Researcher: What surface of the target does the binder cover?

Modeller: It covers a largely helical face of nucleoid-associated protein AXE80_03660 from Wenyingzhuangia. Stretches near both ends of the chain contribute, offering methionines and other nonpolar side chains among several charged ones. The structures and all verdicts on binding here come from computation, not experiment.

Researcher: The target sequence is: MFGDMSKMMSQLQDAKKNVEEAKLRLNDILIESNSGNGLINITITASKQVKKIDVNENLLSDKEALEDYLILALNEAITKADKIQEQEMAIAAKKGMDFGL

The starting binder, a nanobody, is: QLQLVETGGGLVKPGGSLRLSCVVSGFTSSTYFDAWVRQAPGKELEWVSNILDMIQSIDYADSVKGRFTISTDNAKNTLYLQMSSLKPEDTAVYYCARIQISATSFGVYWGQGTQVTVSS

Structure prediction before any mutation:
């Protein structure tokens, strides 16, 4: 009872390893978002670590606009990160599940 | 917890067609791929086909290319295998499987199987 069952389990273990490695690479993928036509720019990693927040000086006197634009840019960045995470992990898993290539 | 249930197996003559269904219920993640796996009498498990909607990827084993079509209906959370031009060599128990992937987990889930018999 060896052969295809052992090969299948090996392919699943390889897929698991590839996904774990892809998770580590997420730390190196940068995602940018903005709001207010560039008044706020945010850079995060695909692992959702915030790296940079750039606020235009014109917003410093308008607390409510600053807060609103910041929320918009952060939520956009997080949504982009979720999509990138899913794509990278799916690609990594597929490589481990390669049926005979 | 995730459950997979296969239906649609049966007895069919060579050259015939069947459609297998796999209904998935329970908790799922947004990243997963689905597969059909079969086991012929006295043989080992064989990957038949897989589908990964996230990146629009579909693969088939060489032995079934051009005859089988994998598809999904996400509204019904159902995986399909349309089998055509069936041969006696396709006789097997067919299982569906789902591999769920998240930032924190990697899980493989199997159905109970459905018998397909291709015989004169």
């Amino acid at each position: 009872m060896f052969g295809d069952m052992s090969k299948m389990m090996s392919q699943l273990q390889d897929a698991k390893k590839n996904v774990e490695e892809a998770k580590l690479r997420l730390n190196d993928i940068l995602i940018e978002s903005n709001s207010g036509n560039g008044l706020i720019n945010i850079t995060i990693t695909a692992s959702k670590q915030v790296k940079k927040i750039d606020v235009n000086e014109n917003l410093l006197s308008d607390k409510e606009a600053l807060e609103d634009y910041l929320i918009l840019a952060l939520n956009e960045a997080i949504t982009k990160a979720d999509k990138i995470q899913e794509q990278e992990m799916a690609i990594a898993a597929k490589k481990g599940m390669d049926f005979g290539l | 917890q995730l459950q997979l249930v296969e239906t649609g197996g049966g007895l069919v003559k060579p050259g015939g067609s069947l459609r297998l269904s796999c209904v998935v219920s329970g908790f799922t993640s947004s990243t997963y791929f689905d597969a059909w796996v079969r086991q012929a009498p006295g043989k080992e498990l064989e990957w038949v086909s897989n589908i990964l909607d996230m990146i629009q990827s579909i693969d088939y084993a060489d032995s079934v290319k051009g005859r089988f079509t994998i598809s999904t209906d996400n509204a019904k959370n159902t995986l399909y295998l349309q089998m055509s031009s069936l041969k006696p060599e396709d006789t097997a128990v067919y299982y569906c499987a789902r591999i769920q992937i998240s930032a924190t987990s990697f899980g493989v889930y199997w159905g109970q199987g459905t018998q397909v018999t291709v015989s004169s």

How do they meet?

Modeller: Numbering runs sequentially along each chain, without an antibody scheme. The binder's CDR1 and CDR2 loops lie along the target from E86 to F99. CDR3 reaches from target L12 to K23 and across to M89 and M97, while framework residues V37, L45, W47 and W110 gather around target M8.

Researcher: The first design makes two changes to the binder, F33→I in CDR1 and M54→V in CDR2. What happens?

Modeller: F33 rests against target M97, and M54 against E86 and A90. The pair is expected to help, so this becomes the working design. I33 keeps the M97 contact, while V54 only grazes E86, Q87 and A90. Smaller side chains may fit more easily, though the contacts show no clear cause.

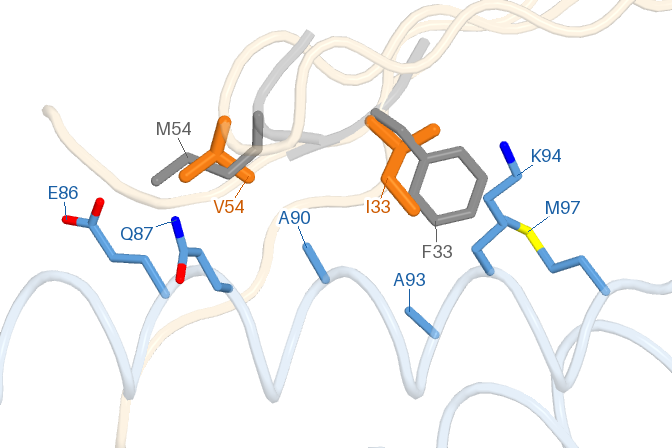
M54→V and F33→I are shown near target E86, A90 and M97, with old side chains gray, new ones orange and target residues blue. These views use one predicted model apiece and draw its polar contacts as dashes; the text goes by what most predictions agree on, which may be fewer bonds.

Researcher: What about I99→L and S102→Y, both in CDR3?

Modeller: I99 touches target L12 and M97, and the backbone of S102 hydrogen-bonds to K23. Predicted affinity is far lower, and neither change is kept. The binder has no reliable modelled placement, so there are no contacts to explain why.

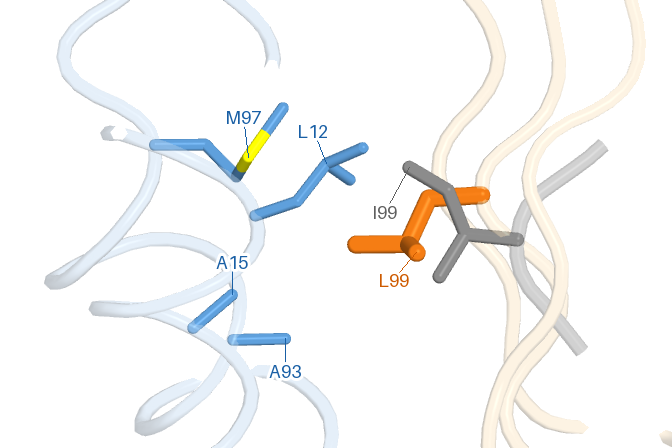
I99→L is shown among target L12, A15, A93 and M97.

Researcher: And T31→V in CDR1 with L52→T in CDR2?

Modeller: T31 just brushes target E86 and A90, and L52 leans on A90. The predicted effect is strongly positive, and both enter the working design. V31 settles against E86, T52 meets K94, and binder I55 gains A90, although binder D59 loses L101. Valine replaces threonine's hydroxyl with a methyl, while position 52 becomes smaller and more polar. Together they may seat the loops better along this helix.

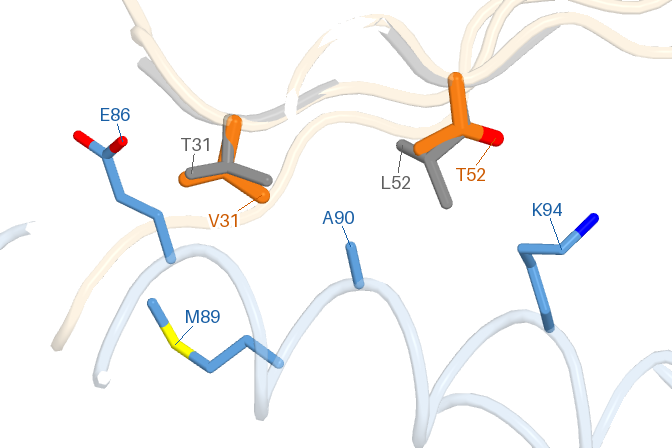
T31→V and L52→T appear beside target E86, M89, A90 and K94.

Researcher: How do N50→S and S57→F fare in CDR2?

Modeller: Both old residues hydrogen-bond to target K94, and N50 also touches F99. These changes are expected to hurt greatly and are dropped. S50 still touches F99 and F57 lies against K94, but both hydrogen bonds disappear. Depriving the lysine of polar partners probably outweighs the packing gained nearby.

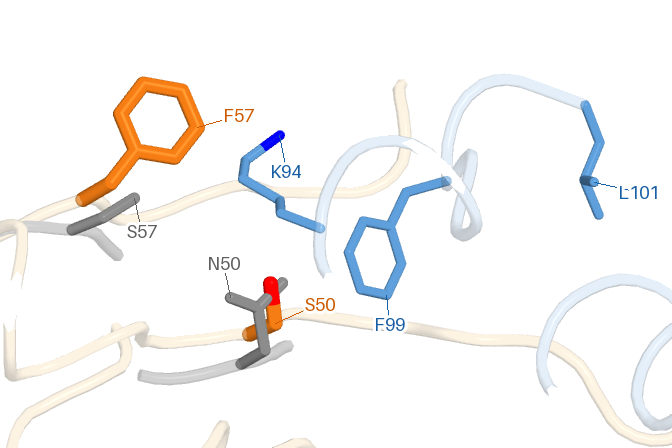
N50→S and S57→F are drawn with target K94, F99 and L101.

Researcher: Suppose V31→R comes with N50→F?

Modeller: V31 contacts target E86, while N50 serves K94 and F99. The predicted effect is strongly negative, leaving the working design as it is. No dependable arrangement of the complex emerges. Phenylalanine cannot replace asparagine's hydrogen bond, and either larger residue might crowd the helix.

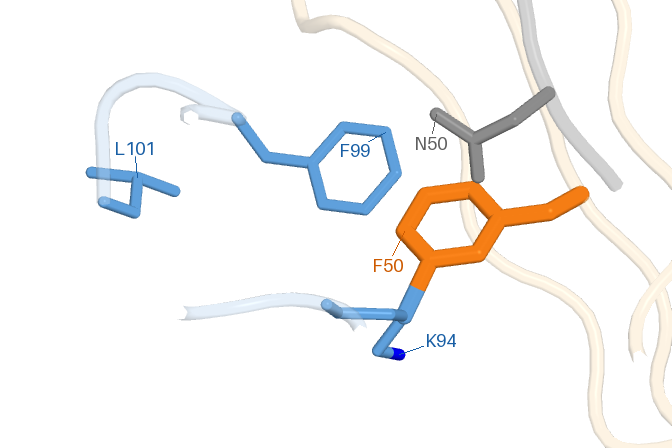
N50→F is shown near target K94, F99 and L101.

Researcher: What do V54→Y and D59→Y do in CDR2?

Modeller: V54 sits against target E86, and D59 forms a salt bridge with K94. This design has much lower predicted affinity and is set aside. Its position on the target is uncertain. Removing the negative charge beside K94 is a plausible cost, but the bulk at 54 could also matter.

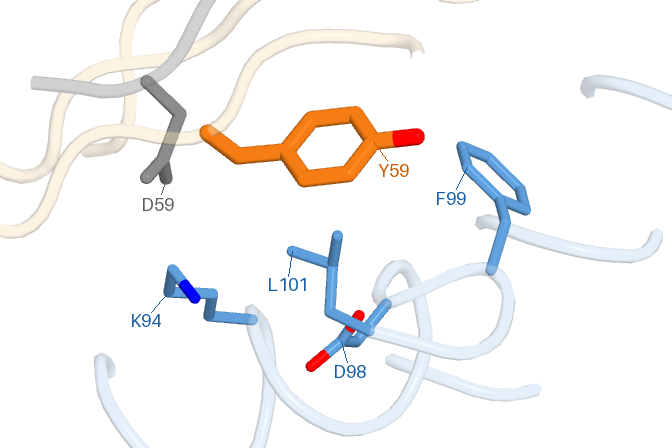
D59→Y appears with target K94, D98, F99 and L101.

Researcher: How about V54→I, together with T104→V in CDR3?

Modeller: V54 touches target E86, and T104 only skims K23. Predicted affinity is about the same, so the working design stands. I54 and V104 repeat those contacts, and binder V31 adds A90. These modest substitutions seem to offer the target little that is new.

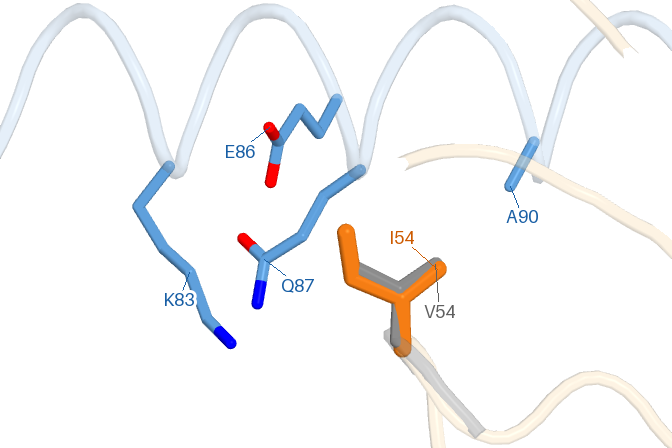
V54→I is drawn beside target K83, E86, Q87 and A90.

Researcher: What follows from I101→W and A103→E in CDR3?

Modeller: I101 lies against target V19 and M89, and the backbone of A103 hydrogen-bonds to K23. The pair is expected to hurt badly and is not carried forward. W101 keeps both contacts and adds A93, while E103 retains the backbone bond, so the contacts leave the drop unexplained. Tryptophan may be too large, or glutamate's charge may be poorly accommodated.

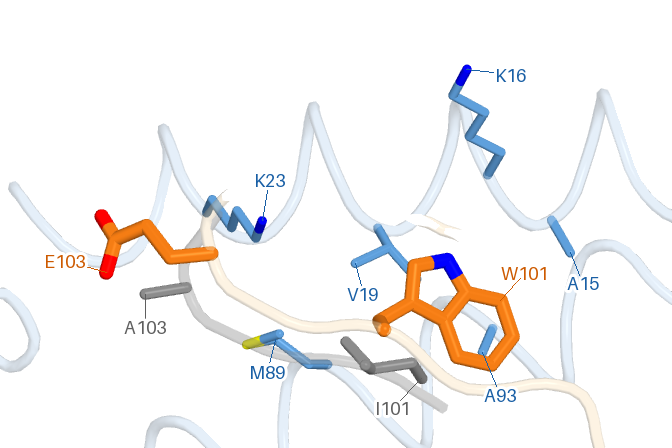
I101→W and A103→E are shown with target V19, K23, M89 and A93.

Researcher: And I99→Y on its own?

Modeller: In the working design, I99 rests on target M97. The predicted effect is large and negative, so isoleucine stays. Y99 reaches both L12 and M97, but binder W47 loses L12 and its hydrogen bond to Q11, and binder V37 loses M8. The bigger ring appears to win its place at the framework's expense.

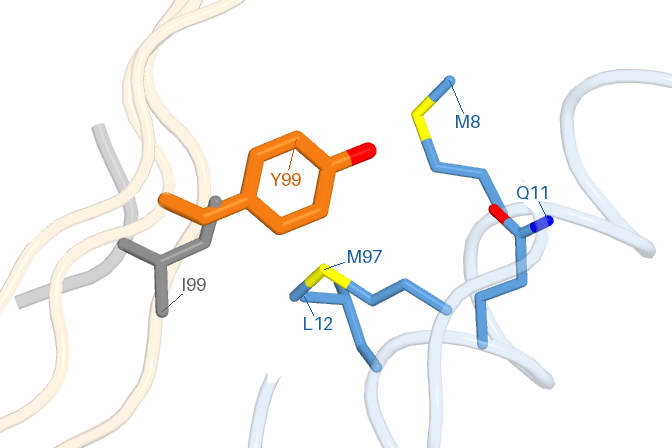
I99→Y appears among target M8, Q11, L12 and M97.

Researcher: What about N50→D with T104→P?

Modeller: N50 hydrogen-bonds to target K94 and touches F99, while T104 grazes K23. Predicted affinity is lower, and both are left behind. D50 makes a salt bridge with K94 but gives up F99, and P104 has no lasting contact. Binder V37 and W47 also lose M8 and L12, respectively. Proline might distort CDR3 by restricting its backbone, though this pair cannot separate the causes.

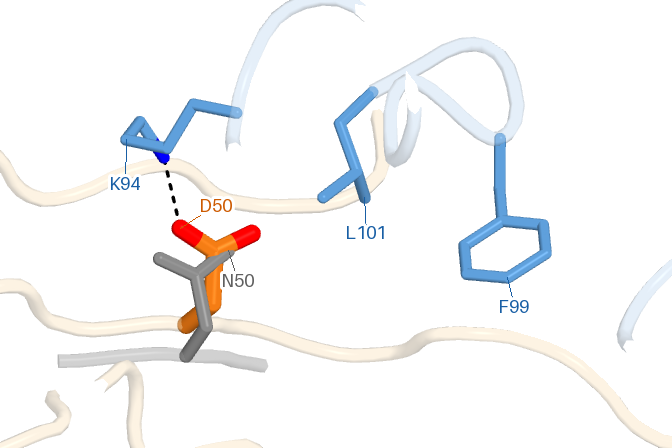
N50→D is drawn near target K94, F99 and L101.

Researcher: How does the design with I33→Y in CDR1 and V108→Y in CDR3 compare?

Modeller: I33 contacts target A93 and M97, and V108 contacts L12. The changes are expected to hurt considerably, so neither stays. Y33 meets K94 and M97, and Y108 still meets L12. However, binder N50 loses its bond to K94, I55 comes off that lysine, and W47 comes off L12. The rings may be displacing their neighbors.

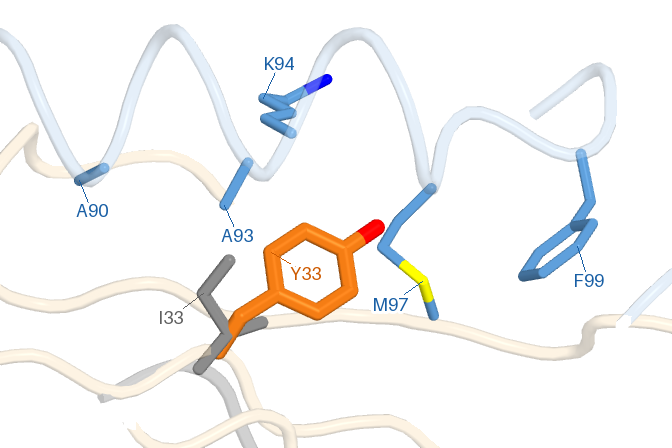
I33→Y is shown beside target A93, K94 and M97.

Researcher: And F106→Y with V108→I, both in CDR3?

Modeller: F106 spreads over target A15, K16 and V19, while V108 touches L12. Predicted affinity is much lower, and the working design holds. Y106 keeps K16 and hydrogen-bonds to E20, but leaves A15 and V19. I108 moves to M8, and binder W47 also loses L12. Poorer coverage of this helix's nonpolar face is the likely cost.

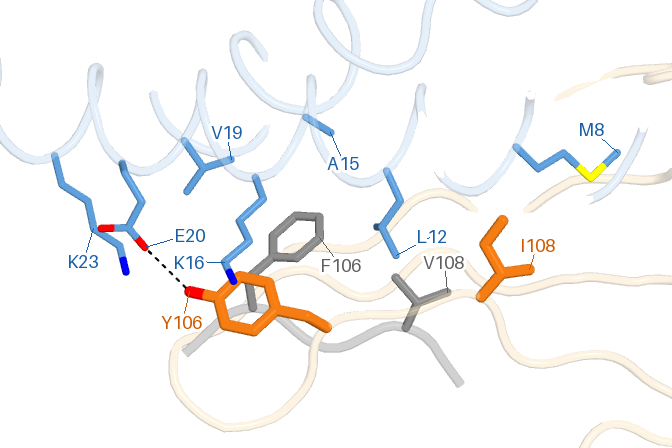
F106→Y and V108→I appear with target M8, L12, A15, K16, V19 and E20.

Researcher: What if I99→L and V108→Y are combined?

Modeller: I99 touches target M97, and V108 touches L12. The predicted effect is negative, and the pair is dropped. Both replacements keep those partners, yet binder V37 and L45 lose M8, and W47 loses its bond to Q11. Altered shapes in CDR3 may shift the adjoining framework.

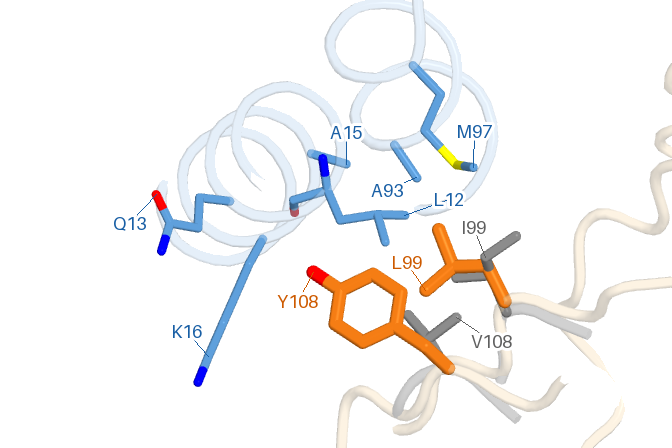
I99→L and V108→Y are drawn with target L12, K16, A93 and M97.

Researcher: What does A103→M do alone?

Modeller: A103 engages the target only through its backbone bond to K23. This change is expected to help, and it joins the working design. M103 keeps the bond and lays its side chain against K23, L26, Q85 and M89, while binder V31 gains A90. Long, flexible and nonpolar, methionine probably fills a space that alanine cannot reach.

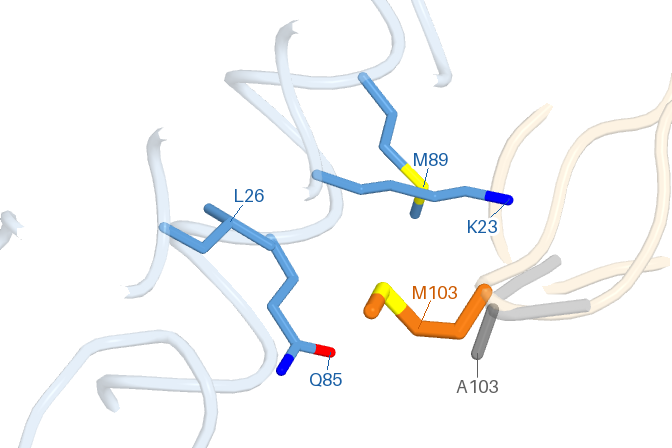
A103→M is shown among target K23, L26, Q85 and M89.

Researcher: And F106→Y by itself?

Modeller: F106 still covers target A15, K16 and V19. Predicted affinity hardly moves, so phenylalanine remains. Y106 keeps A15 and K16, loses V19, and hydrogen-bonds to the backbone of L12. Framework Q39 and Y95 lose their bonds to the backbone of target G3 and M1. Gains and losses may cancel. This suggests that the earlier drop alongside V108→I involves that change or the combination, although the working design differs now.

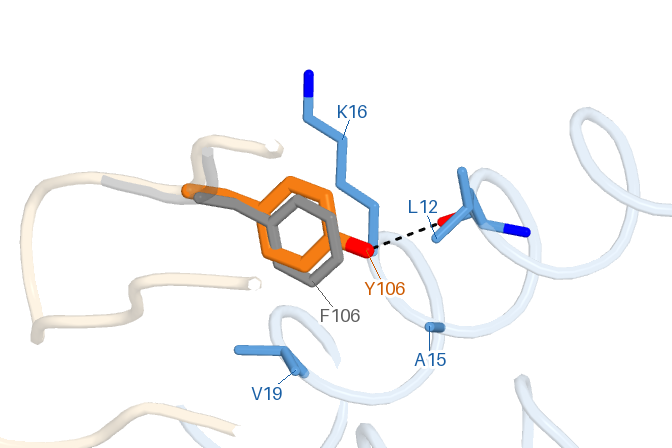
F106→Y appears beside target L12, A15, K16 and V19.

Researcher: How about N50→D paired with S102→D?

Modeller: N50 bonds to target K94 and touches F99, and the S102 backbone bonds to K23. The predicted effect is roughly neutral, and neither is adopted. D50 forms a salt bridge with K94, and D102 keeps the backbone bond, which needs no serine side chain. Binder W47 loses Q11, L12 and M97, perhaps offsetting any benefit from the charges.

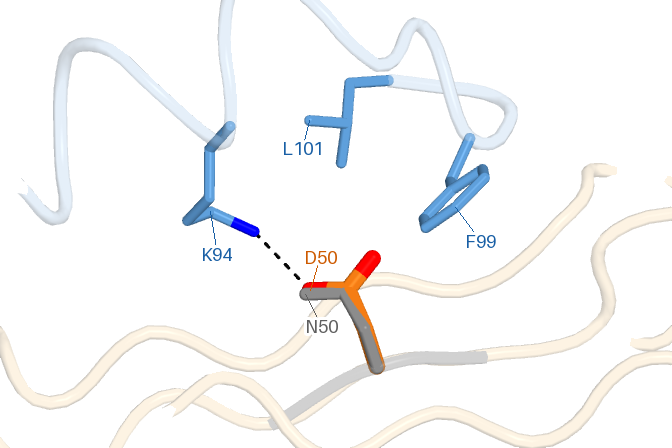
N50→D is shown with target K94, F99 and L101.

Researcher: What comes of S30→N in CDR1 and F106→H?

Modeller: S30 lies against target E86, and F106 against A15, K16 and V19. Together they are expected to hurt substantially, so both are discarded. N30 hydrogen-bonds to E86, but H106 retains only K16. Elsewhere, binder W47 loses L12 and N50 loses its bond to K94. A smaller, more polar ring probably covers this patch less well than phenylalanine or tyrosine, though N30 may contribute.

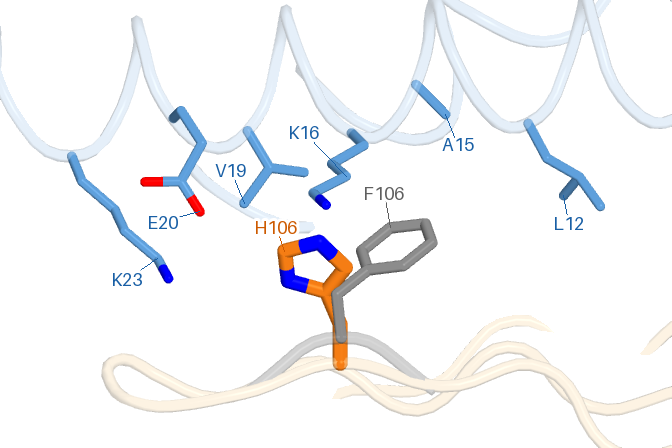
F106→H is drawn near target A15, K16, V19 and E20.

Researcher: And I101→R?

Modeller: I101 bridges target V19 and M89. Predicted affinity is far lower, and isoleucine is retained. The variant cannot be placed on the target with any certainty. A long, charged side chain is presumably a poor match for two nonpolar partners.

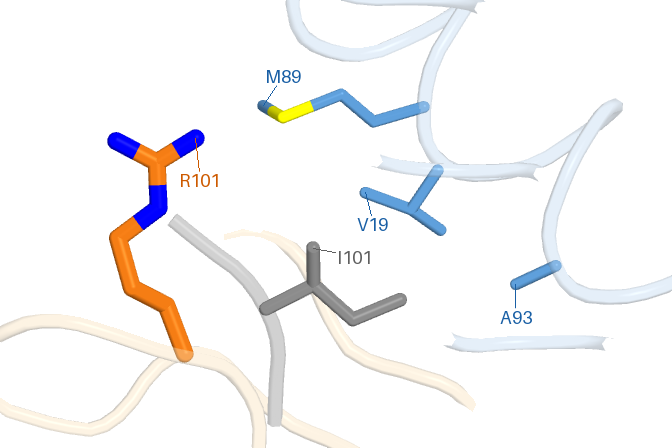
I101→R, laid onto the earlier design's pose, is shown with target V19, M89 and A93.

Researcher: Which design ranks highest overall?

Modeller: The one carrying T31→V, F33→I, L52→T, M54→V and A103→M. Its predicted affinity is far higher than the start's, and its interface is modelled with confidence.

Its sequence is: QLQLVETGGGLVKPGGSLRLSCVVSGFTSSVYIDAWVRQAPGKELEWVSNITDVIQSIDYADSVKGRFTISTDNAKNTLYLQMSSLKPEDTAVYYCARIQISMTSFGVYWGQGTQVTVSS

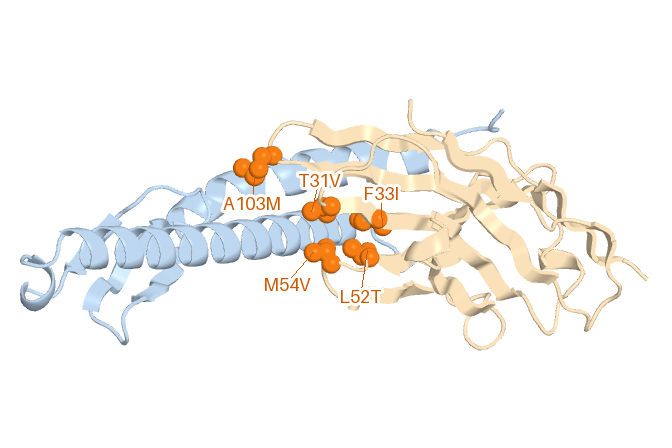
The whole final complex is shown with the target pale blue, the binder pale orange and the side chains that differ from the start as orange spheres.

Researcher: So what does this target want from a binder?

Modeller: The predictions favor well-fitted nonpolar side chains in CDR3: I99 against target L12 and M97, I101 against V19 and M89, V108 against L12, and M103 reaching L26 and M89. Binder position 106 suits phenylalanine or tyrosine over target A15 and K16, while the backbone at 102 and 103 holds target K23. The framework also carries the interface, with V37, L45, W47 and W110 around target M8.

Along the other helix, they favor polar partners for target K94: asparagine or possibly aspartate at binder position 50, with S57 and D59. Compact residues at 31, 33, 52 and 54 do well nearby, though that evidence comes from paired changes.

They argue most directly against arginine at 101 and tyrosine at 99, and less directly against new aromatic rings around target K94. An added contact is not enough, since several designs gain one while pulling the framework off target M8, Q11 or L12, and their predicted affinity is lower.